# Side-chain requirements at a nanobody interface with a DUF1918 protein

The target is a DUF1918 domain-containing protein from Micrococcaceae.

Target sequence: MYISNPSTPHPMLSSHLRKEVSSWRELTPGDTVVLLTSDKRNPRITGRVDAISDDGRYLWLLQDSGAGRRLFHKAEGYTTLLDARV

Starting nanobody, numbered sequentially: QVQLVESGGGLVQPGGSLRLSCVASGFTLSSYRMNWFRQAPGKEREFVAGVLRDGSGGYYADSVKGRFTVSRDDAKNTVYLQMNSLKPEDTGVYYCKRTGFSPGDSLWGQGTQVTVSS

This is the structural model for those sequences.
Amino acid sequence: MYISNPSTPHPMLSSHLRKEVSSWRELTPGDTVVLLTSDKRNPRITGRVDAISDDGRYLWLLQDSGAGRRLFHKAEGYTTLLDARV
Amino acid sequence: QVQLVESGGGLVQPGGSLRLSCVASGFTLSSYRMNWFRQAPGKEREFVAGVLRDGSGGYYADSVKGRFTVSRDDAKNTVYLQMNSLKPEDTGVYYCKRTGFSPGDSLWGQGTQVTVSS
Repeated sequence: MYISNPSTPHPMLSSHLRKEVSSWRELTPGDTVVLLTSDKRNPRITGRVDAISDDGRYLWLLQDSGAGRRLFHKAEGYTTLLDARV
Repeated sequence: QVQLVESGGGLVQPGGSLRLSCVASGFTLSSYRMNWFRQAPGKEREFVAGVLRDGSGGYYADSVKGRFTVSRDDAKNTVYLQMNSLKPEDTGVYYCKRTGFSPGDSLWGQGTQVTVSS
């Protein structure tokens, strides 16, 4: 019977599970997120969270596309998918 | 001292149910996403279920989806795993984990044994 040392990281990579979140206050800097858009030419914006305002209305995202840091407002109506690190 | 202590494991027949508890000590649970992992003998530890900081939703490994429900009660500094329709392949040691922003911030409990056997 083998039990891994819980304080030592296993050599296999951490898994991520995608979960829709209704509040941006759940997000933490360094999280990876996908914003689903209504624009069929650019249906997804993927990036890492840089900052969230205290009230959860503003999100600064470092975009994976290379387009840089972009500010989003919650009222723009994006569906937000969190890739939760476990 | 900072720790997680799991309880509620035991021997149960296939199709049965168990409810696991994970009590946090020395820190405030509400600041953290909390996860359950399990490890069968001779196998690597695998993710089972997790719960968001505000308790608004759980996320689950495909193998347990629909059968297990994770929840949290931050007033009691406790996370729960309700396990229904248990199968022999659910047998293992179940660990509660506080996931930090880096590996050094992660915290594991000691585990509780779940055995599903006729």

All structures and effects on binding described here are computational predictions, not measurements.

## The hydrophobic patch and neighbouring loop contacts

The first variant changes binder Tyr59 to Phe and Phe101 to His. Tyr59 rests on target Leu17, Ala84 and Val86, while Phe101 lies against target Thr28 and hydrogen-bonds through its backbone to target Arg85. The pair is predicted to be deleterious, so the starting design remains the incumbent, the best so far. No reliable pose shows whether the missing hydroxyl or the more polar ring is responsible.

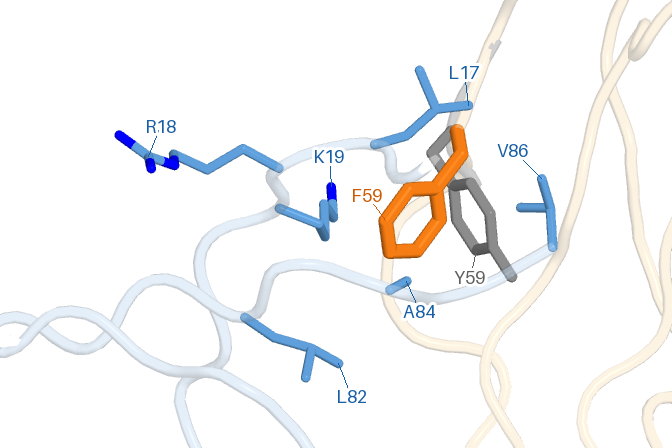
Tyr59 to Phe on the earlier pose, with the old side chain gray, the new one orange, and target residues including Leu17, Ala84 and Val86 blue. These views use one predicted model apiece and draw its polar contacts as dashes; only those that persist from model to model count as bonds in the text.

The next variant combines Arg33 to Lys, Arg53 to Pro and Phe101 to Asn. Arg33 forms salt bridges with target Glu26 and Asp31, and Arg53 hydrogen-bonds to target Arg25, Glu26 and Thr28, the last also touched by Phe101. By the model, this design is far less likely to bind. Its placement is uncertain, but removing guanidinium groups from an acidic surface plausibly contributes.

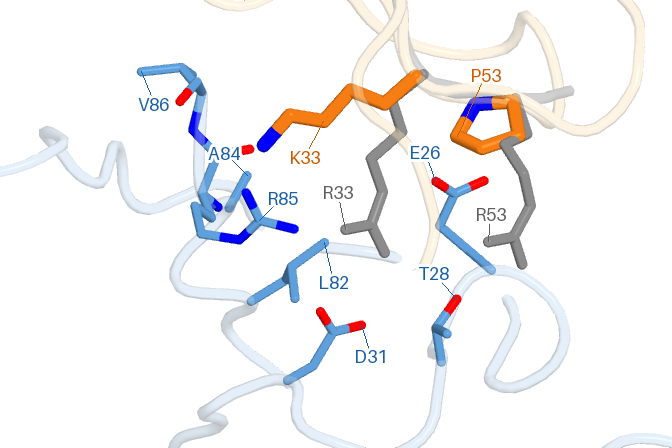
Arg33 to Lys and Arg53 to Pro on the earlier pose, near target Glu26, Thr28 and Asp31.

Asn35 to Tyr, Gly100 to Trp and Phe101 to Glu alter residues that meet target Val86, Arg85 and Thr28, respectively. The combination is predicted to destabilize the complex greatly. The large rings may crowd the target's C-terminal end, although no dependable structure confirms this.

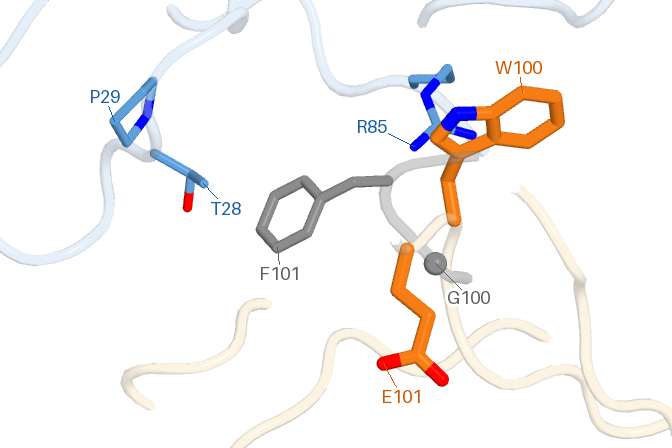
Gly100 to Trp and Phe101 to Glu on the earlier pose, beside target Thr28, Pro29 and Arg85.

Gly58 to Glu and Gly100 to Asn replace one glycine that grazes target Lys19 and another whose backbone bonds to target Arg85. The variant comes out behind in the prediction. Glutamate might be expected to suit a nearby lysine, but the pose is unresolved and the cause remains open.

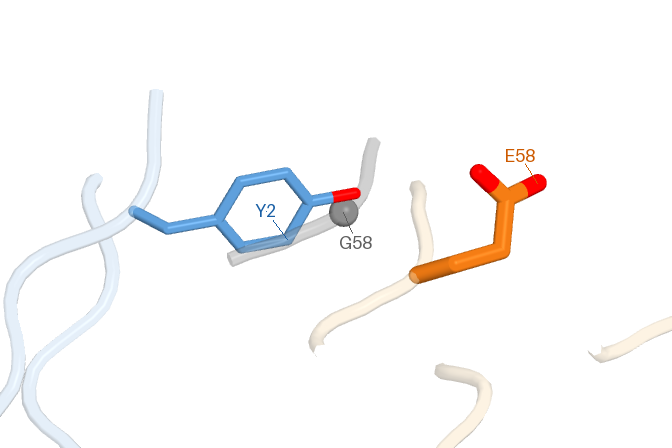
Gly58 to Glu, shown with target Tyr2.

Gly100 to Asn recurs alongside Asn35 to Asp and Tyr59 to Glu, two positions that contact target Val86. This set is predicted to be strongly harmful. There is no trustworthy pose, but placing carboxylates against a hydrophobic patch would probably carry a heavy desolvation cost.

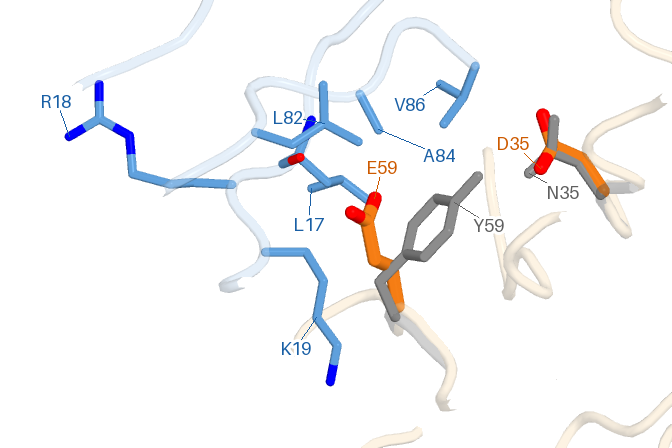
Tyr59 to Glu and Asn35 to Asp on the earlier pose, near target Leu17, Ala84 and Val86.

## Around target Lys19 and Arg85

Ser56 to Ile and Gly58 to Thr both fall in the binder's CDR2, where Ser56 has no stable partner and Gly58 only brushes target Lys19. The pair is predicted to be neutral and is not retained. In a shifted pose, Ile56 stays free, the Thr58 backbone hydrogen-bonds to target Lys19, and binder Tyr59 leans on the same lysine. Added contacts evidently need not improve the prediction.

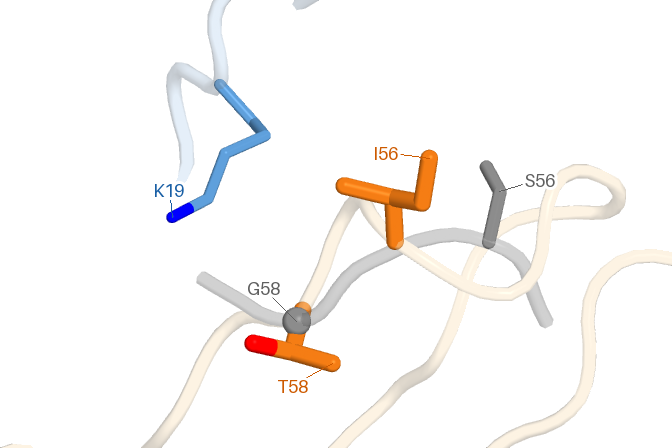
Gly58 to Thr and Ser56 to Ile, with target Lys19.

Gly58 to Thr is then paired with Ser106 to Asp, at a CDR3 position with no lasting target contact. This variant comes out ahead in the prediction and becomes the incumbent. The contacts with target Lys19 reappear, and Asp106 forms a salt bridge with target Arg85. As the binder moves, its backbone bond to that arginine passes from Phe101 to Ser102, and its Lys97 draws near the arginine's like charge. The salt bridge is the likelier source of the gain, since Thr58 brings no net benefit with Ile56, though Asp106 is not tested alone.

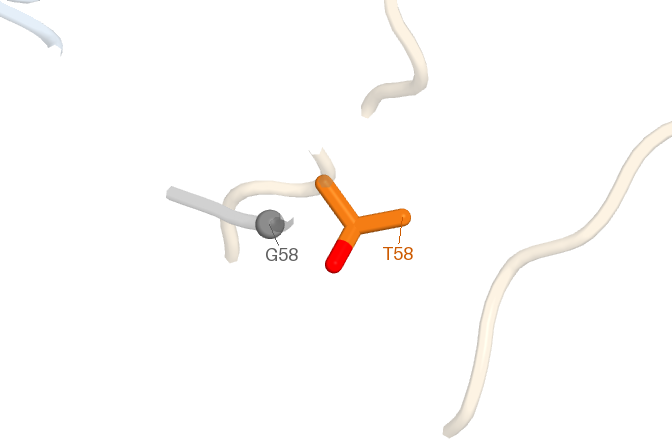
Gly58 to Thr, with no target residue near enough to draw.

Ser31 to Asn, Gly57 to Ser and Ser102 to Thr follow. Ser31 has no consistent contact, Gly57 skims target Lys19, and the Ser102 backbone bonds to target Arg85. The substitutions are predicted to be beneficial together, and all are carried forward. Neither Asn31 nor Ser57 steadily engages the target, and Thr102 keeps the backbone bond. The benefit may be indirect: after a shift in pose, binder Arg53 loses its bond to target Arg25 but forms a salt bridge with target Glu26, which also bonds to the backbone of binder Asp54.

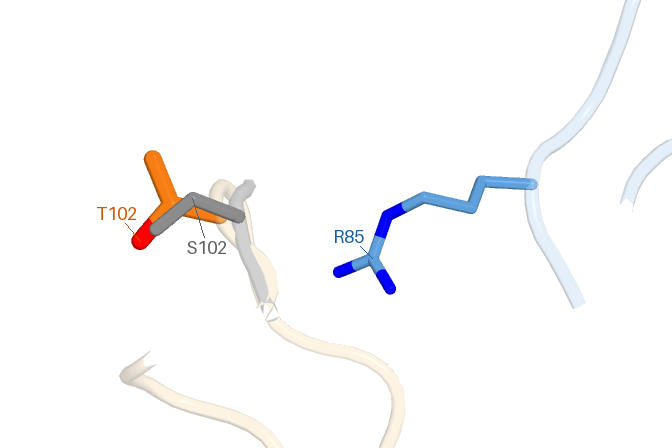
Ser102 to Thr beside target Arg85, with the earlier binder laid onto the variant's pose.

## The loops facing target Glu26 and Arg85

Asp54 to Ser and Asp106 to Asn remove two differently placed charges. Asp54 lies near the like-charged target Glu26, to which its backbone bonds, whereas Asp106 pairs with target Arg85. The variant falls far behind in the prediction and has no well-defined pose. Losing the salt bridge is the more plausible cause, as removing the charge at position 54 should ease repulsion.

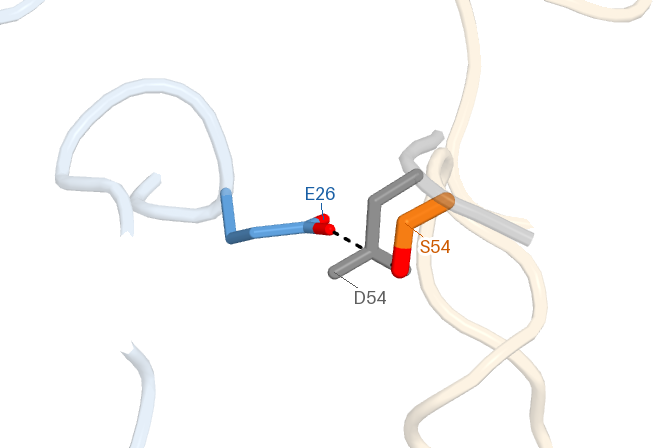
Asp54 to Ser, next to target Glu26.

Asp54 to Ala revisits the site beside target Glu26, together with Gly100 to His, where the backbone bonds to target Arg85. The pair is predicted to stabilize the complex and gives a new incumbent. Ala54 settles against target Arg25, and His100 preserves the backbone bond, so glycine is not essential there.

The pose also shifts. Binder Arg33 leaves target Glu26 and bonds to the backbone of target Arg85, binder Leu52 reaches target Leu82, binder Arg53 bonds to the backbone of target Leu27, and binder Phe47 parts from target Leu17. Relief of charge repulsion is a reasonable explanation, but the two substitutions cannot be credited separately.

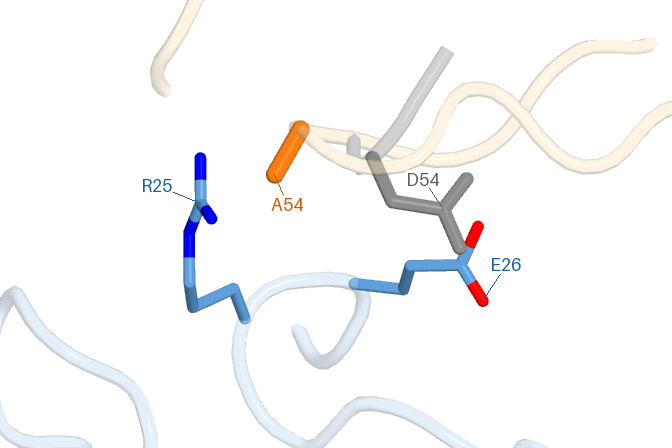
Asp54 to Ala near target Arg25 and Glu26, with the earlier binder laid onto the variant's pose.

Another variant carries Arg53 to Pro and Ser56 to Lys. In the incumbent, Arg53 lies across target Glu26 and Thr28 and bonds to target Leu27, while the Ser56 backbone bonds to target Glu26. By the model, the result is less likely to bind. Pro53 retains only the packing against the glutamate, which Lys56 scarcely reaches. The lost hydrogen bonds probably outweigh any attraction from the lysine.

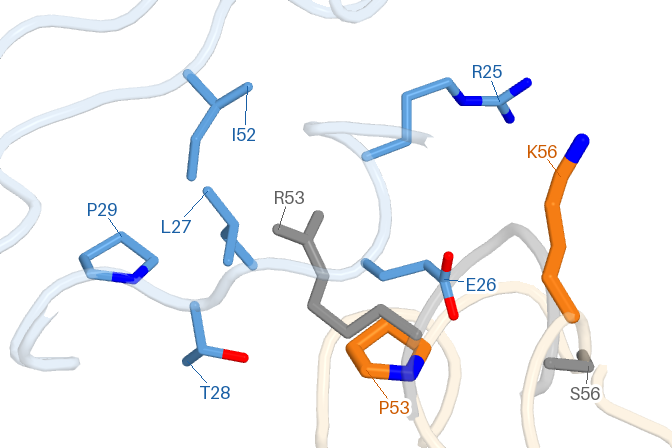
Arg53 to Pro and Ser56 to Lys, along target Arg25 through Pro29.

Ala54 to Asp and Thr99 to Gly replace side chains that rest on target Arg25 and on target Arg85 and Val86, respectively. Their predicted effect is severely deleterious. No clear pose emerges, but restored repulsion and lost packing could both contribute.

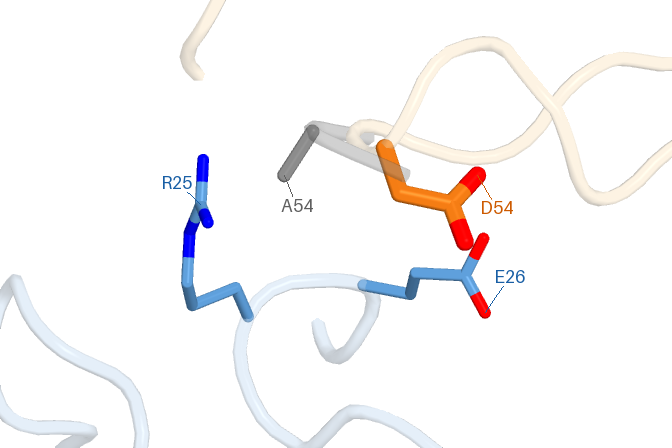
Ala54 to Asp on the earlier pose, beside target Arg25 and Glu26.

## Binder Leu52 and the CDR3 side chains

Leu52 to Ile is combined with Gly55 to Ile. Leu52 sits against target Glu26 and Leu82, and Gly55 makes only glancing contact with that glutamate. The complex is predicted to be greatly destabilized. With its geometry unsettled, one can only infer that β-branched residues may fit this loop poorly.

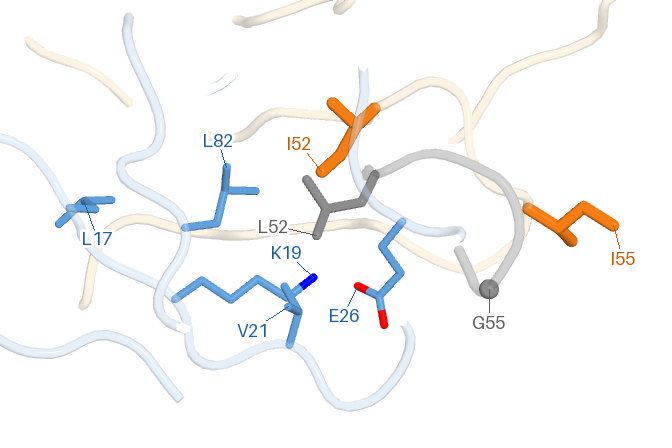
Leu52 to Ile and Gly55 to Ile, near target Val21, Glu26 and Leu82.

Leu52 to Phe and Phe101 to Trp enlarge the same leucine and the ring that now lies over target Gly30. This variant is much less likely to bind, by the model, and cannot be placed reliably. Both positions remain hydrophobic, which suggests a problem of size or shape.

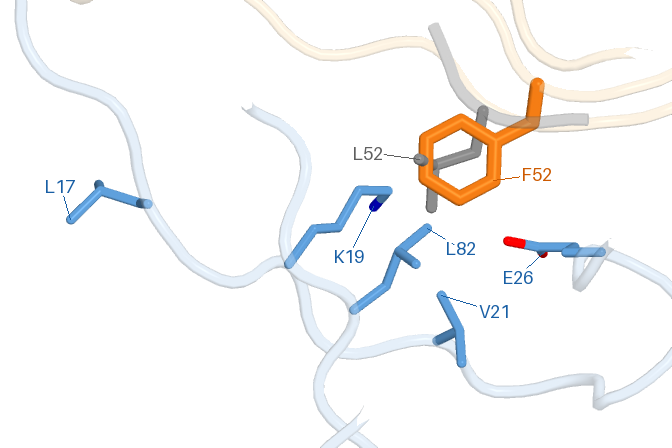
Leu52 to Phe, with target Leu17, Glu26 and Leu82.

Gly55 to Lys, Pro103 to Arg and Asp106 to Gln affect a marginal contact with target Glu26, packing against target Arg85, and the salt bridge to that arginine. Together they are predicted to be very harmful. The pose is indeterminate, but adding a positive charge near the arginine while removing its acidic partner is probably unfavorable.

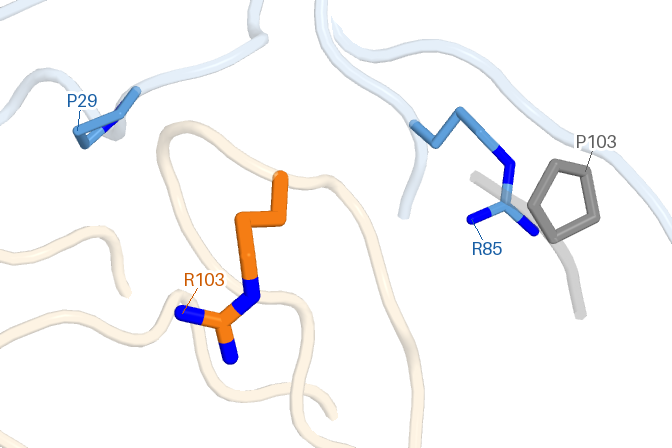
Pro103 to Arg on the earlier pose, near target Pro29 and Arg85.

Leu52 to Val and Asp106 to Lys shorten the side chain touching target Glu26 and Leu82 and reverse the charge paired with target Arg85. In the prediction, the variant comes out far behind. It has no convincing pose, and either poorer packing or charge repulsion could account for the loss.

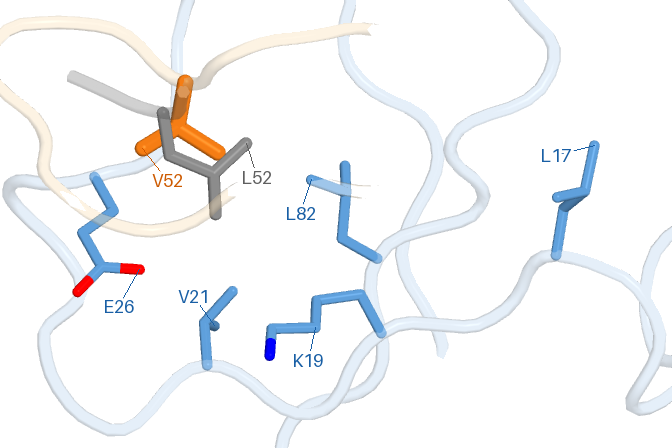
Leu52 to Val, with target Val21, Glu26 and Leu82.

## The interface as a whole

The best design is the incumbent established by Asp54 to Ala and Gly100 to His. It also carries Ser31 to Asn, Gly57 to Ser, Gly58 to Thr, Ser102 to Thr and Ser106 to Asp. By the model it is far more likely to bind than the starting nanobody, although confidence in its interface is only moderate.

Final sequence: QVQLVESGGGLVQPGGSLRLSCVASGFTLSNYRMNWFRQAPGKEREFVAGVLRAGSSTYYADSVKGRFTVSRDDAKNTVYLQMNSLKPEDTGVYYCKRTHFTPGDDLWGQGTQVTVSS

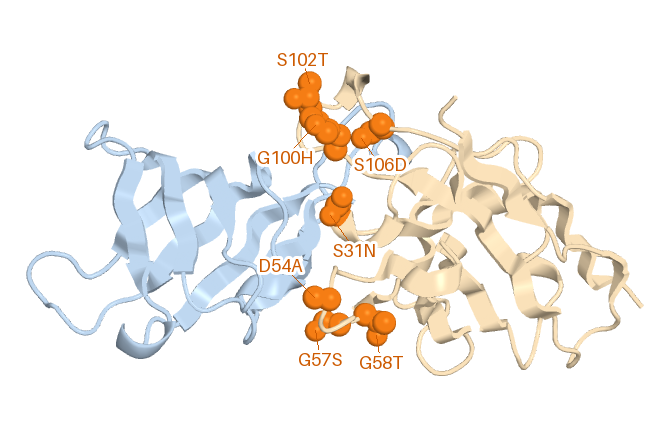
The final complex, with the target pale blue, the binder pale orange, and side chains that differ from the start as orange spheres.

The predictions favor a binder that matches the target's local charges. Target Arg85 is best met by an acidic residue at binder position 106, packing from Thr99 and Pro103, and a backbone bond from position 100, which accommodates histidine. Across from the target's acidic residues, the favored binder has Arg33 paired with target Asp31, Arg53 lying over target Glu26, and serines at 56 and 57 hydrogen-bonding to that glutamate. A small, uncharged alanine suits position 54.

The favored nonpolar contacts place binder Leu52 against target Leu82, Tyr59 against target Leu17 and Phe101 over target Gly30, with binder Asn35, Phe37 and Phe47 around target Val86. Because every variant combines substitutions, these preferences are inferences. With that caution, the predictions argue against acidic residues at 35, 54 and 59, loss or reversal of the charge at 106, proline at 53, and changes to the shape of Leu52 or Phe101.